Engineer: A proline in a loop of the target, a DUF432 domain-containing protein from Nitrososphaerota, sits against the second helix of a 92-residue minibinder.

The target is: MPVKSNDVKIKLVPIPPLNHPAKRTNYVFLKLDKEIHLGENSAASIFVHCPIEIGIFLIYGDNHEPLDWVTCNPLNSRFGLYGSPDTGKLCKYAEVSLATDYDDSVSYVNAVMHIVIENTLSFAQTISKVIFPITDNNLYYKDSRSIIDGIKIIMKKRAAVNIAEVKPTLVDTEWATAPAWDKSITSIHNMEMTLE

The starting binder is: MKKVLVSKSDLVKIKEIMEDIFDILENGGKASDFLEKLPELEQILNLPKSNPSSEHVIDFDPDENKVRIIYRFEGTTIIITMENGEVIVEEE

Predicted structure:
């Protein structure tokens, strides 16, 4: 099938930080560099510098073909385990700092992510770890800067245990939407974590 | 940081487990395959049972032929490093 040779382009876009050093998980584990102390029946809103990678796409016609990926942070080669070794989730692990707003990304290195945390429990919580499946978080970009769909974390009691429920929250932005890197990823719409 | 004293036979077992983990990570094995190895390390080193507050960080650097497992529990950190086939166990 002939292809119009003059319509082929290369595009660099942000993608989830799941390929370096090896693709092993669709979960991200953000270790906050500052603890968040959240009182009973209260909420907090924070921005963080979520790591990203750079996807290289071949564009022709309506096709967005992933060619390769690169990282501008090659030392970010860690995995973390959420939970026990027998039953836990392997995650891509990053230590992250708080951002001030959506304009506070480091070009090519991170995307700003909004995280809303609600504590509906009757006692205070200290939060230093944020774990989520990155399957439903779109990335957006403007020039070399990136933002990513956020999450909402709700800490609540269910039956006899305390849990944290995690859901994606969509960003309302005029920035371009990055195409999906791995189209075969099964969507993980909801996540629960046991708090103890 | 202090080295943890480990018997020669235990060090051999630890090295074999760390080699298995490195191979699984390098060759695209399932996460479940290497997660089964972590309790073996914990038993050899007589570490406390993991719980949701425990942290296991796995540094995997295939370019430097290195894998490192950092096991953090209440006020104690155990670090198991294999680099170029040499294993050390340290406590912080």
């Amino acid at each position: 099938m002939p292809v119009k040779s003059n319509d082929v382009k290369i595009k660099l876009v942000p993608i989830p930080p799941l390929n370096h050093p090896a693709k092993r998980t669709n979960y991200v584990f953000l270790k906050l560099d500052k603890e968040i102390h959240l009182g009973e029946n209260s909420a907090a809103s924070i921005f963080v510098h979520c790591p990203i990678e750079i996807g290289i796409f071949l564009i022709y016609g309506d096709n967005h073909e992933p060619l390769d990926w690169v990282t501008c942070n090659p030392l970010n080669s860690r995995f973390g385990l959420y939970g026990s070794p027998d039953t836990g989730k392997l995650c891509k692990y990053a230590e992250v700092s708080l951002a001030t707003d959506y304009d506070d990304s480091v070009s090519y290195v991170n995307a700003v992510m909004h995280i809303v945390i609600e504590n509906t429990l009757s006692f205070a919580q200290t939060i230093s770890k944020v774990i989520f499946p990155i399957t439903d978080n779109n990335l957006y970009y403007k020039d070399s800067r990136s933002i990513i769909d956020g999450i909402k974390i709700i800490m609540k009691k269910r039956a006899a245990v305390n849990i944290a429920e995690v859901k994606p929250t969509l960003v309302d932005t005029e920035w371009a939407t990055a195409p999906a890197w791995d189209k075969s990823i099964t969507s993980i719409h909801n996540m629960e974590m046991t708090l103890e | 940081m202090k080295k943890v004293l480990v018997s020669k036979s235990d060090l051999v077992k630890i090295k074999e487990i760390m080699e298995d983990i490195f191979d699984i990570l390098e060759n695209g094995g399932k996460a479940s395959d290497f997660l089964e190895k972590l309790p073996e390390l914990e038993q050899i080193l007589n570490l406390p049972k993991s719980n949701p507050s425990s942290e296991h960080v796995i540094d995997f650097d295939p370019d430097e032929n290195k894998v490192r497992i950092i096991y953090r529990f209440e006020g104690t950190t155990i670090i198991i490093t294999m680099e170029n086939g040499e294993v050390i166990v340290e406590e912080e």

How do they meet?

Analyst: All structures and binding effects here are computed predictions, with no laboratory measurement behind them. That proline is target P85. The binder's second helix covers it along with target L81 and L90, while its first strand pairs with the target backbone at S77, F79 and L81.

Engineer: Each round edits the current lead, initially the starting binder. What does F60Y do in the first strand?

Analyst: F60Y is predicted to improve binding and becomes the current lead. Either ring lies against target P21 and F79, with a backbone hydrogen bond to target S77, so the contacts don't explain why the added hydroxyl helps.

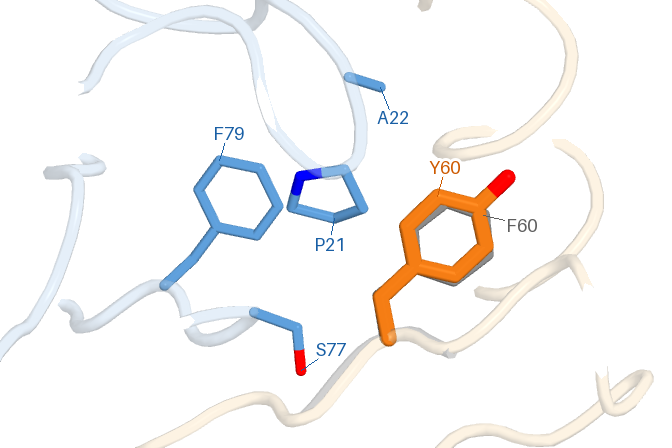
Binder edit F60Y, with the old side chain gray, the new one orange, and target P21, A22, S77 and F79 blue. These views use one predicted model apiece and draw its polar contacts as dashes; the description keeps to bonds found in a majority of the models.

Engineer: And S53G, in the loop before that strand?

Analyst: S53G makes binding less likely, by the model, and is dropped. Serine grazes target K129, whereas glycine has no reliably predicted placement. Its extra backbone freedom may loosen the loop.

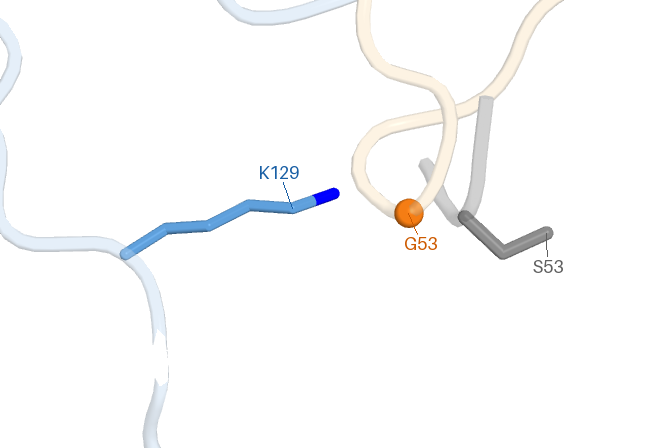
Binder edit S53G beside target K129.

Engineer: What about P62Q, in the loop after the strand?

Analyst: P62Q is predicted to impair binding, so proline stays. It makes only light contact with target P21, but glutamine's position is uncertain. Proline's rigidity may matter more than that contact.

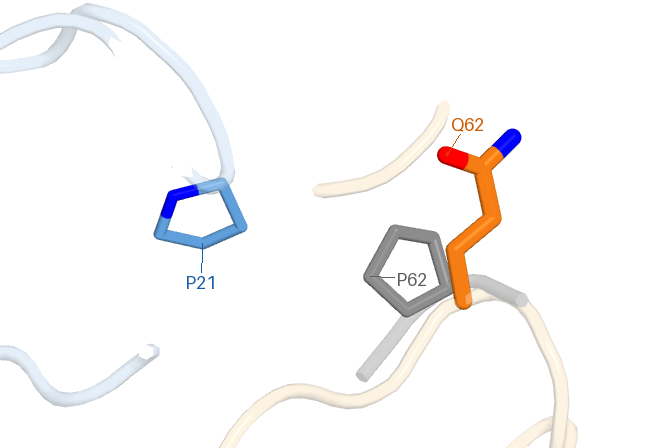
Binder edit P62Q beside target P21.

Engineer: How does the loop edit P52D fare?

Analyst: P52D leaves predicted binding about the same and isn't kept. Aspartate rests against target E196, as proline does, and adds a backbone hydrogen bond to target K129 without evident benefit.

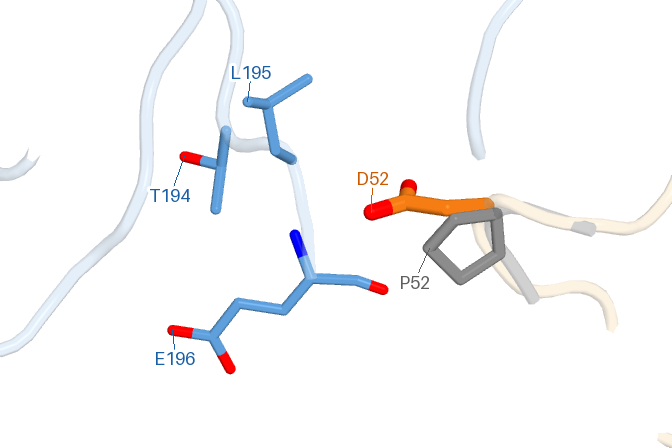
Binder edit P52D with target T194, L195 and E196.

Engineer: What happens with L25E in the first helix?

Analyst: With L25E the design is less likely to bind, by the model, so leucine remains. A salt bridge to target R24 replaces a backbone hydrogen bond, and binder G29 and F34 also reach that arginine. However, binder I58 loses target F79 and binder Y60 loses target P21. The lost strand packing may outweigh the charge pair.

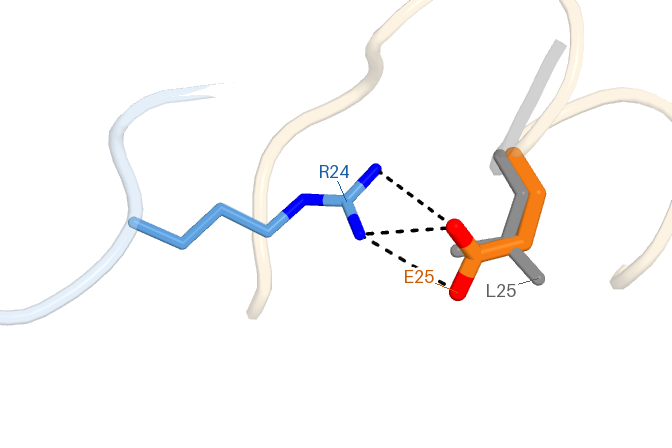
Binder edit L25E near target R24, with the old binder laid onto the new pose.

Engineer: This round pairs E42I in the second helix with S50N in a loop. The result?

Analyst: Together, E42I and S50N are predicted to impair binding, and neither is kept. Isoleucine sits more fully against target P85 than glutamate does, but residue 50 trades that proline for a glancing contact with target S84. Binder L38 loses the proline too. Neither edit can be blamed alone.

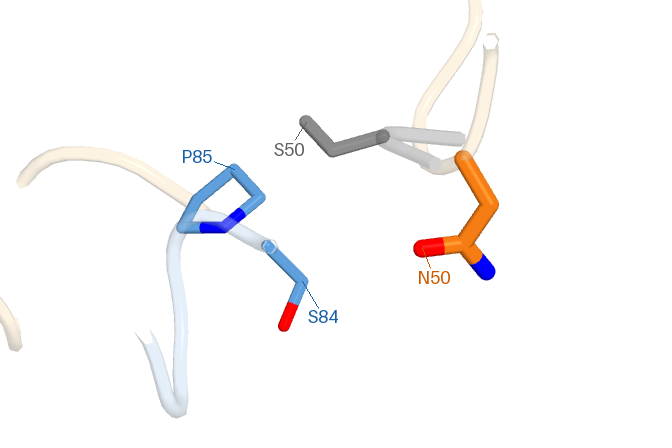
Binder edit S50N with target S84 and P85.

Engineer: And V57I, in the first strand?

Analyst: V57I makes the design more likely to bind, by the model, and joins the current lead. Both side chains lie against target R78 and Y93. Isoleucine keeps the branching that suits a strand, and its extra carbon plausibly fills the space better.

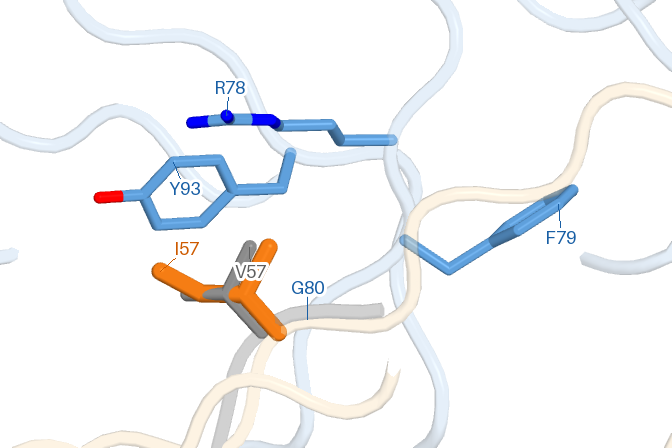
Binder edit V57I with target R78, F79, G80 and Y93.

Engineer: What about L25D with P52Y?

Analyst: L25D plus P52Y is predicted to impair binding, so the current lead stands. Aspartate swaps the backbone hydrogen bond to target R24 for a salt bridge. Tyrosine leaves target E196 for Y82, G83 and T194, and hydrogen bonds to target T87. Meanwhile binder L38 and H56 lose target P85, and binder I58 loses target F79. The new contacts may come at the expense of central ones, though the edits can't be separated.

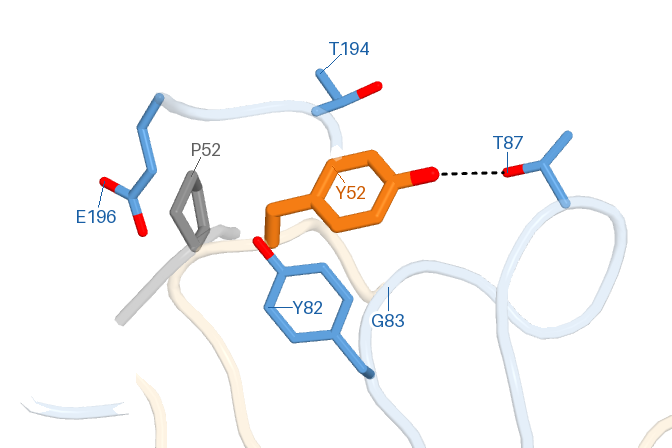
Binder edit P52Y among target Y82, G83, T87, T194 and E196.

Engineer: What does Y60S do?

Analyst: Y60S leaves the design far less likely to bind, by the model, and is discarded. Tyrosine covers target P21 and F79, while serine only brushes target P21 and S77. This hydrophobic patch appears to need a large side chain.

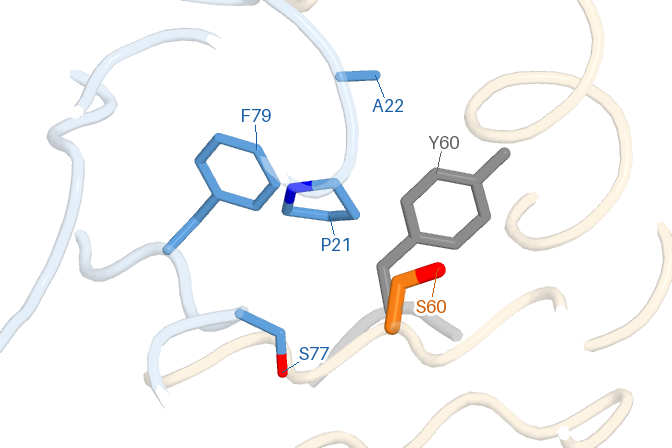
Binder edit Y60S with target P21, A22, S77 and F79.

Engineer: And I58E, on the same strand?

Analyst: I58E is predicted to impair binding severely, so isoleucine stays. It meets target F79 through both side-chain packing and a backbone hydrogen bond, whereas glutamate cannot be placed with confidence. Burying a charge against that nonpolar surface probably disrupts the strand pairing.

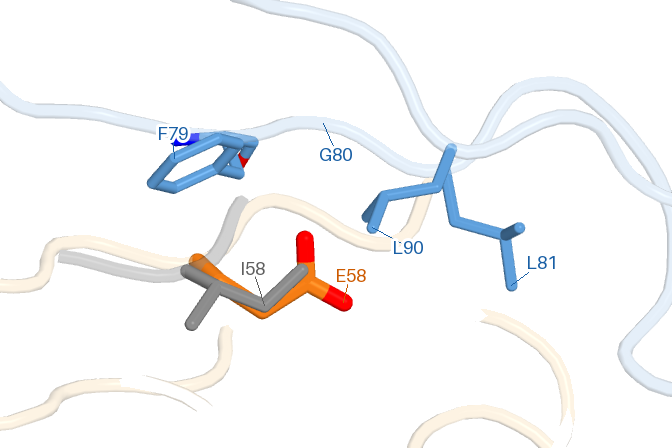
Binder edit I58E with target F79, G80, L81 and L90.

Engineer: How about A31V in the second helix?

Analyst: A31V is predicted to improve binding and is carried forward. Alanine scarcely reaches target L90, while valine settles against it, probably closing a small hydrophobic gap.

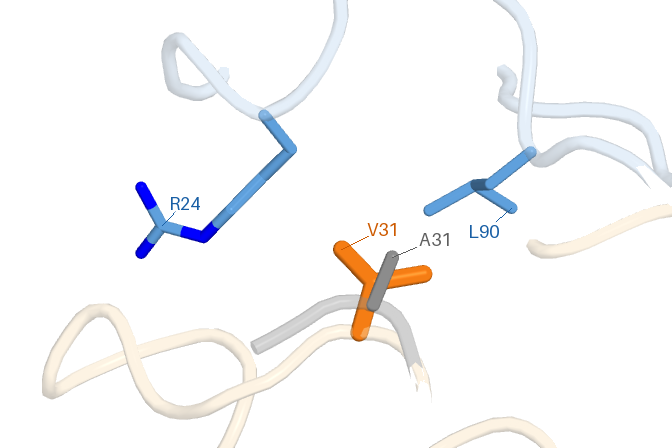
Binder edit A31V with target R24 and L90.

Engineer: What does L35F do, one turn along?

Analyst: By the model, L35F makes binding less likely, and leucine is retained. Leucine contacts target L81, and phenylalanine extends to target P85, G88 and K89 as well. Those added contacts don't explain the decline, though the rigid ring may fit awkwardly.

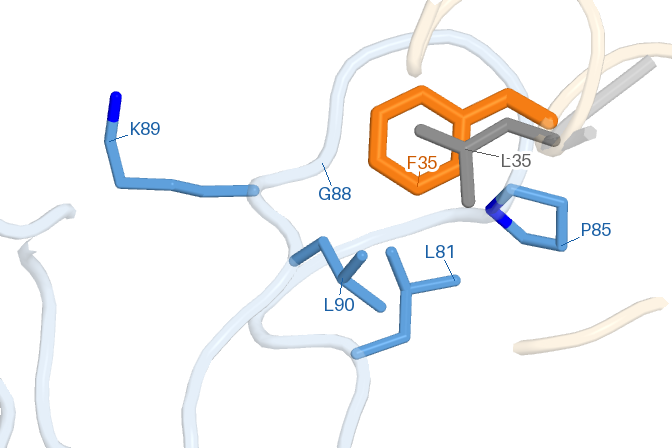
Binder edit L35F with target L81, P85, G88, K89 and L90.

Engineer: And G28I, in the loop between the helices?

Analyst: G28I is predicted to impair binding and is set aside. Both residues only skim target R24, and binder I58 gains contact with target G80, so the interface offers no clear cause. The turn may need backbone angles that glycine adopts more easily.

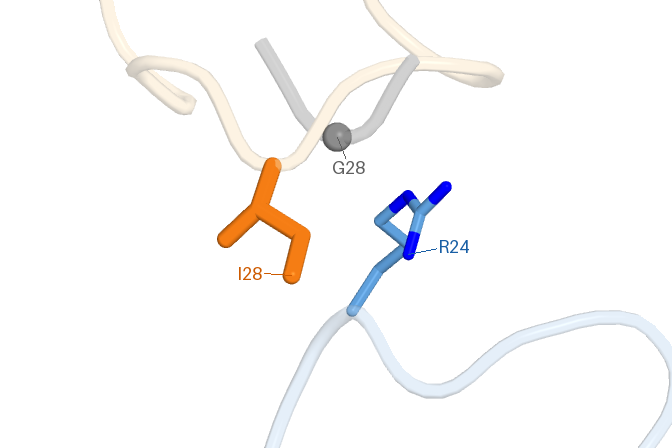
Binder edit G28I beside target R24.

Engineer: This round combines P39K in the second helix with Y60F. What follows?

Analyst: With P39K and Y60F the design is more likely to bind, by the model, and both enter the current lead. Lysine keeps proline's contact with target P85 and adds a salt bridge to target D86. Phenylalanine holds target P21 but loses F79. Binder E42 and S50 gain contacts on the target's proline loop, while binder V31 loses target L90. The earlier preference for tyrosine suggests lysine as the source of the gain, perhaps also through a steadier helix, but no variant isolates it.

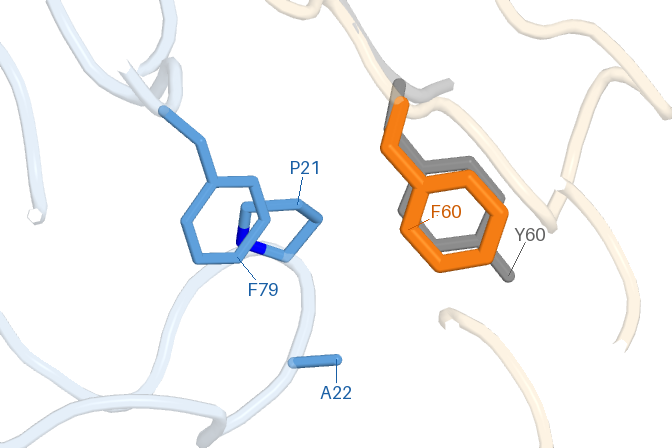
Binder edit Y60F with target P21, A22 and F79.

Engineer: What about D59A and R72V, on the first and second strands?

Analyst: D59A with R72V leaves predicted binding essentially unchanged, and neither is adopted. Alanine gives up the salt bridge to target R78. Valine loses the one to target E95, but also removes a positive charge near target R78. Lost attraction and relieved repulsion may roughly cancel.

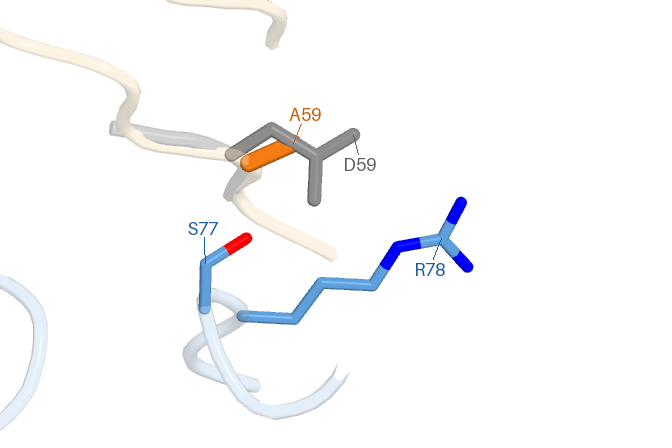
Binder edit D59A with target S77 and R78.

Engineer: And D59Y alone?

Analyst: D59Y is predicted to impair binding, so aspartate stays. Tyrosine still leans on target R78 but cannot form the salt bridge, and binder H56 loses target P85. With binder R72 still present, the negative charge may be needed to offset the nearby arginines.

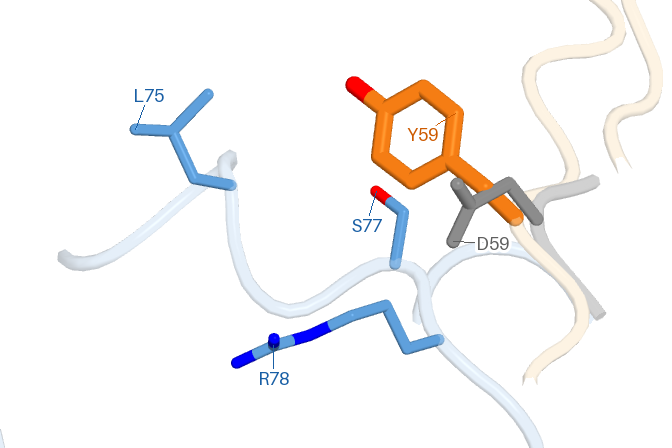
Binder edit D59Y with target L75, S77 and R78.

Engineer: What does D61F do at the end of the first strand?

Analyst: D61F makes binding more likely, by the model, and joins the current lead. Aspartate has no consistent partner, whereas phenylalanine rests on target S77. Binder F60 regains its backbone hydrogen bond to that serine, although binder I58 loses target G80. The ring may help secure the strand's end.

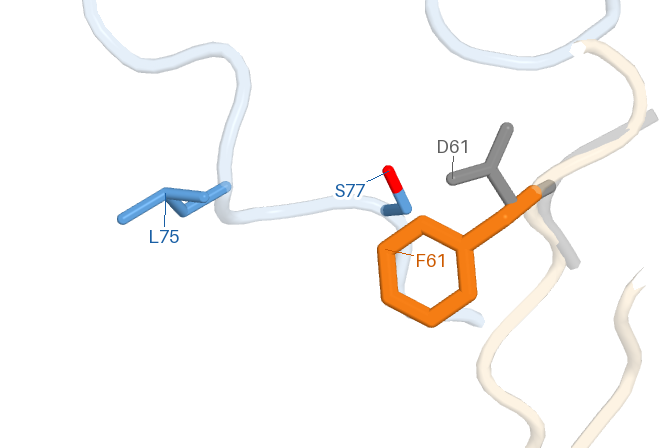
Binder edit D61F with target L75 and S77.

Engineer: And L38W, in the second helix?

Analyst: L38W is predicted to impair binding greatly and is rejected. Tryptophan keeps leucine's contact with target P85 and adds target L81, but binder K39 and H56 both lose the proline. The bulky ring probably crowds its neighbors away.

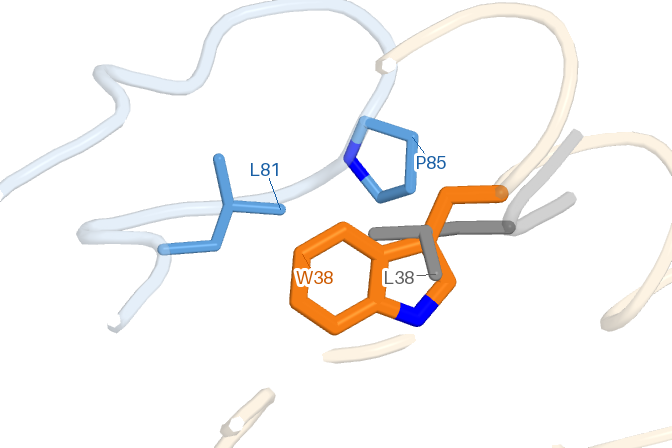
Binder edit L38W with target L81 and P85.

Engineer: Which design is best overall?

Analyst: The one carrying A31V, P39K, V57I and D61F, with position 60 back at phenylalanine. By the model, it is far more likely to bind than the start, and its interface is predicted with confidence.

Its sequence is: MKKVLVSKSDLVKIKEIMEDIFDILENGGKVSDFLEKLKELEQILNLPKSNPSSEHIIDFFPDENKVRIIYRFEGTTIIITMENGEVIVEEE

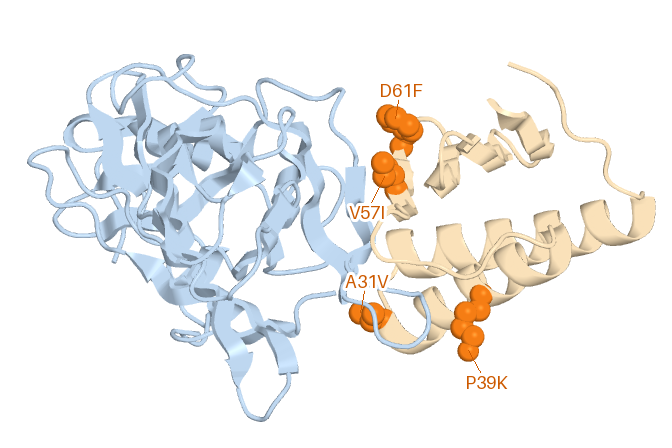
The whole final complex, with the target pale blue, the binder pale orange, and side chains that differ from the start as orange spheres.

Engineer: So what does this target want from a binder?

Analyst: The predictions favor a strand paired with target S77, F79 and L81 through binder positions 60, 58 and 56. That strand does best with isoleucine at 57 against target R78 and Y93, a hydrophobic residue at 58, and aromatic rings at 60 and 61, by target P21 and S77 respectively. Aspartate at 59 suits target R78, at least while binder R72 is nearby.

On the binder's second helix, they favor valine at 31, leucines at 35 and 38 over target L81 and P85, and probably lysine at 39 facing target D86. They argue most strongly against glutamate at binder position 58, a small polar residue at 60 and tryptophan at 38. They also disfavor phenylalanine at 35, acidic residues at 25, glycine at 53, and the replacements tried for binder G28 and P62. Extra contacts tend not to pay when they cost the binder its fit along the paired strand or around target P85.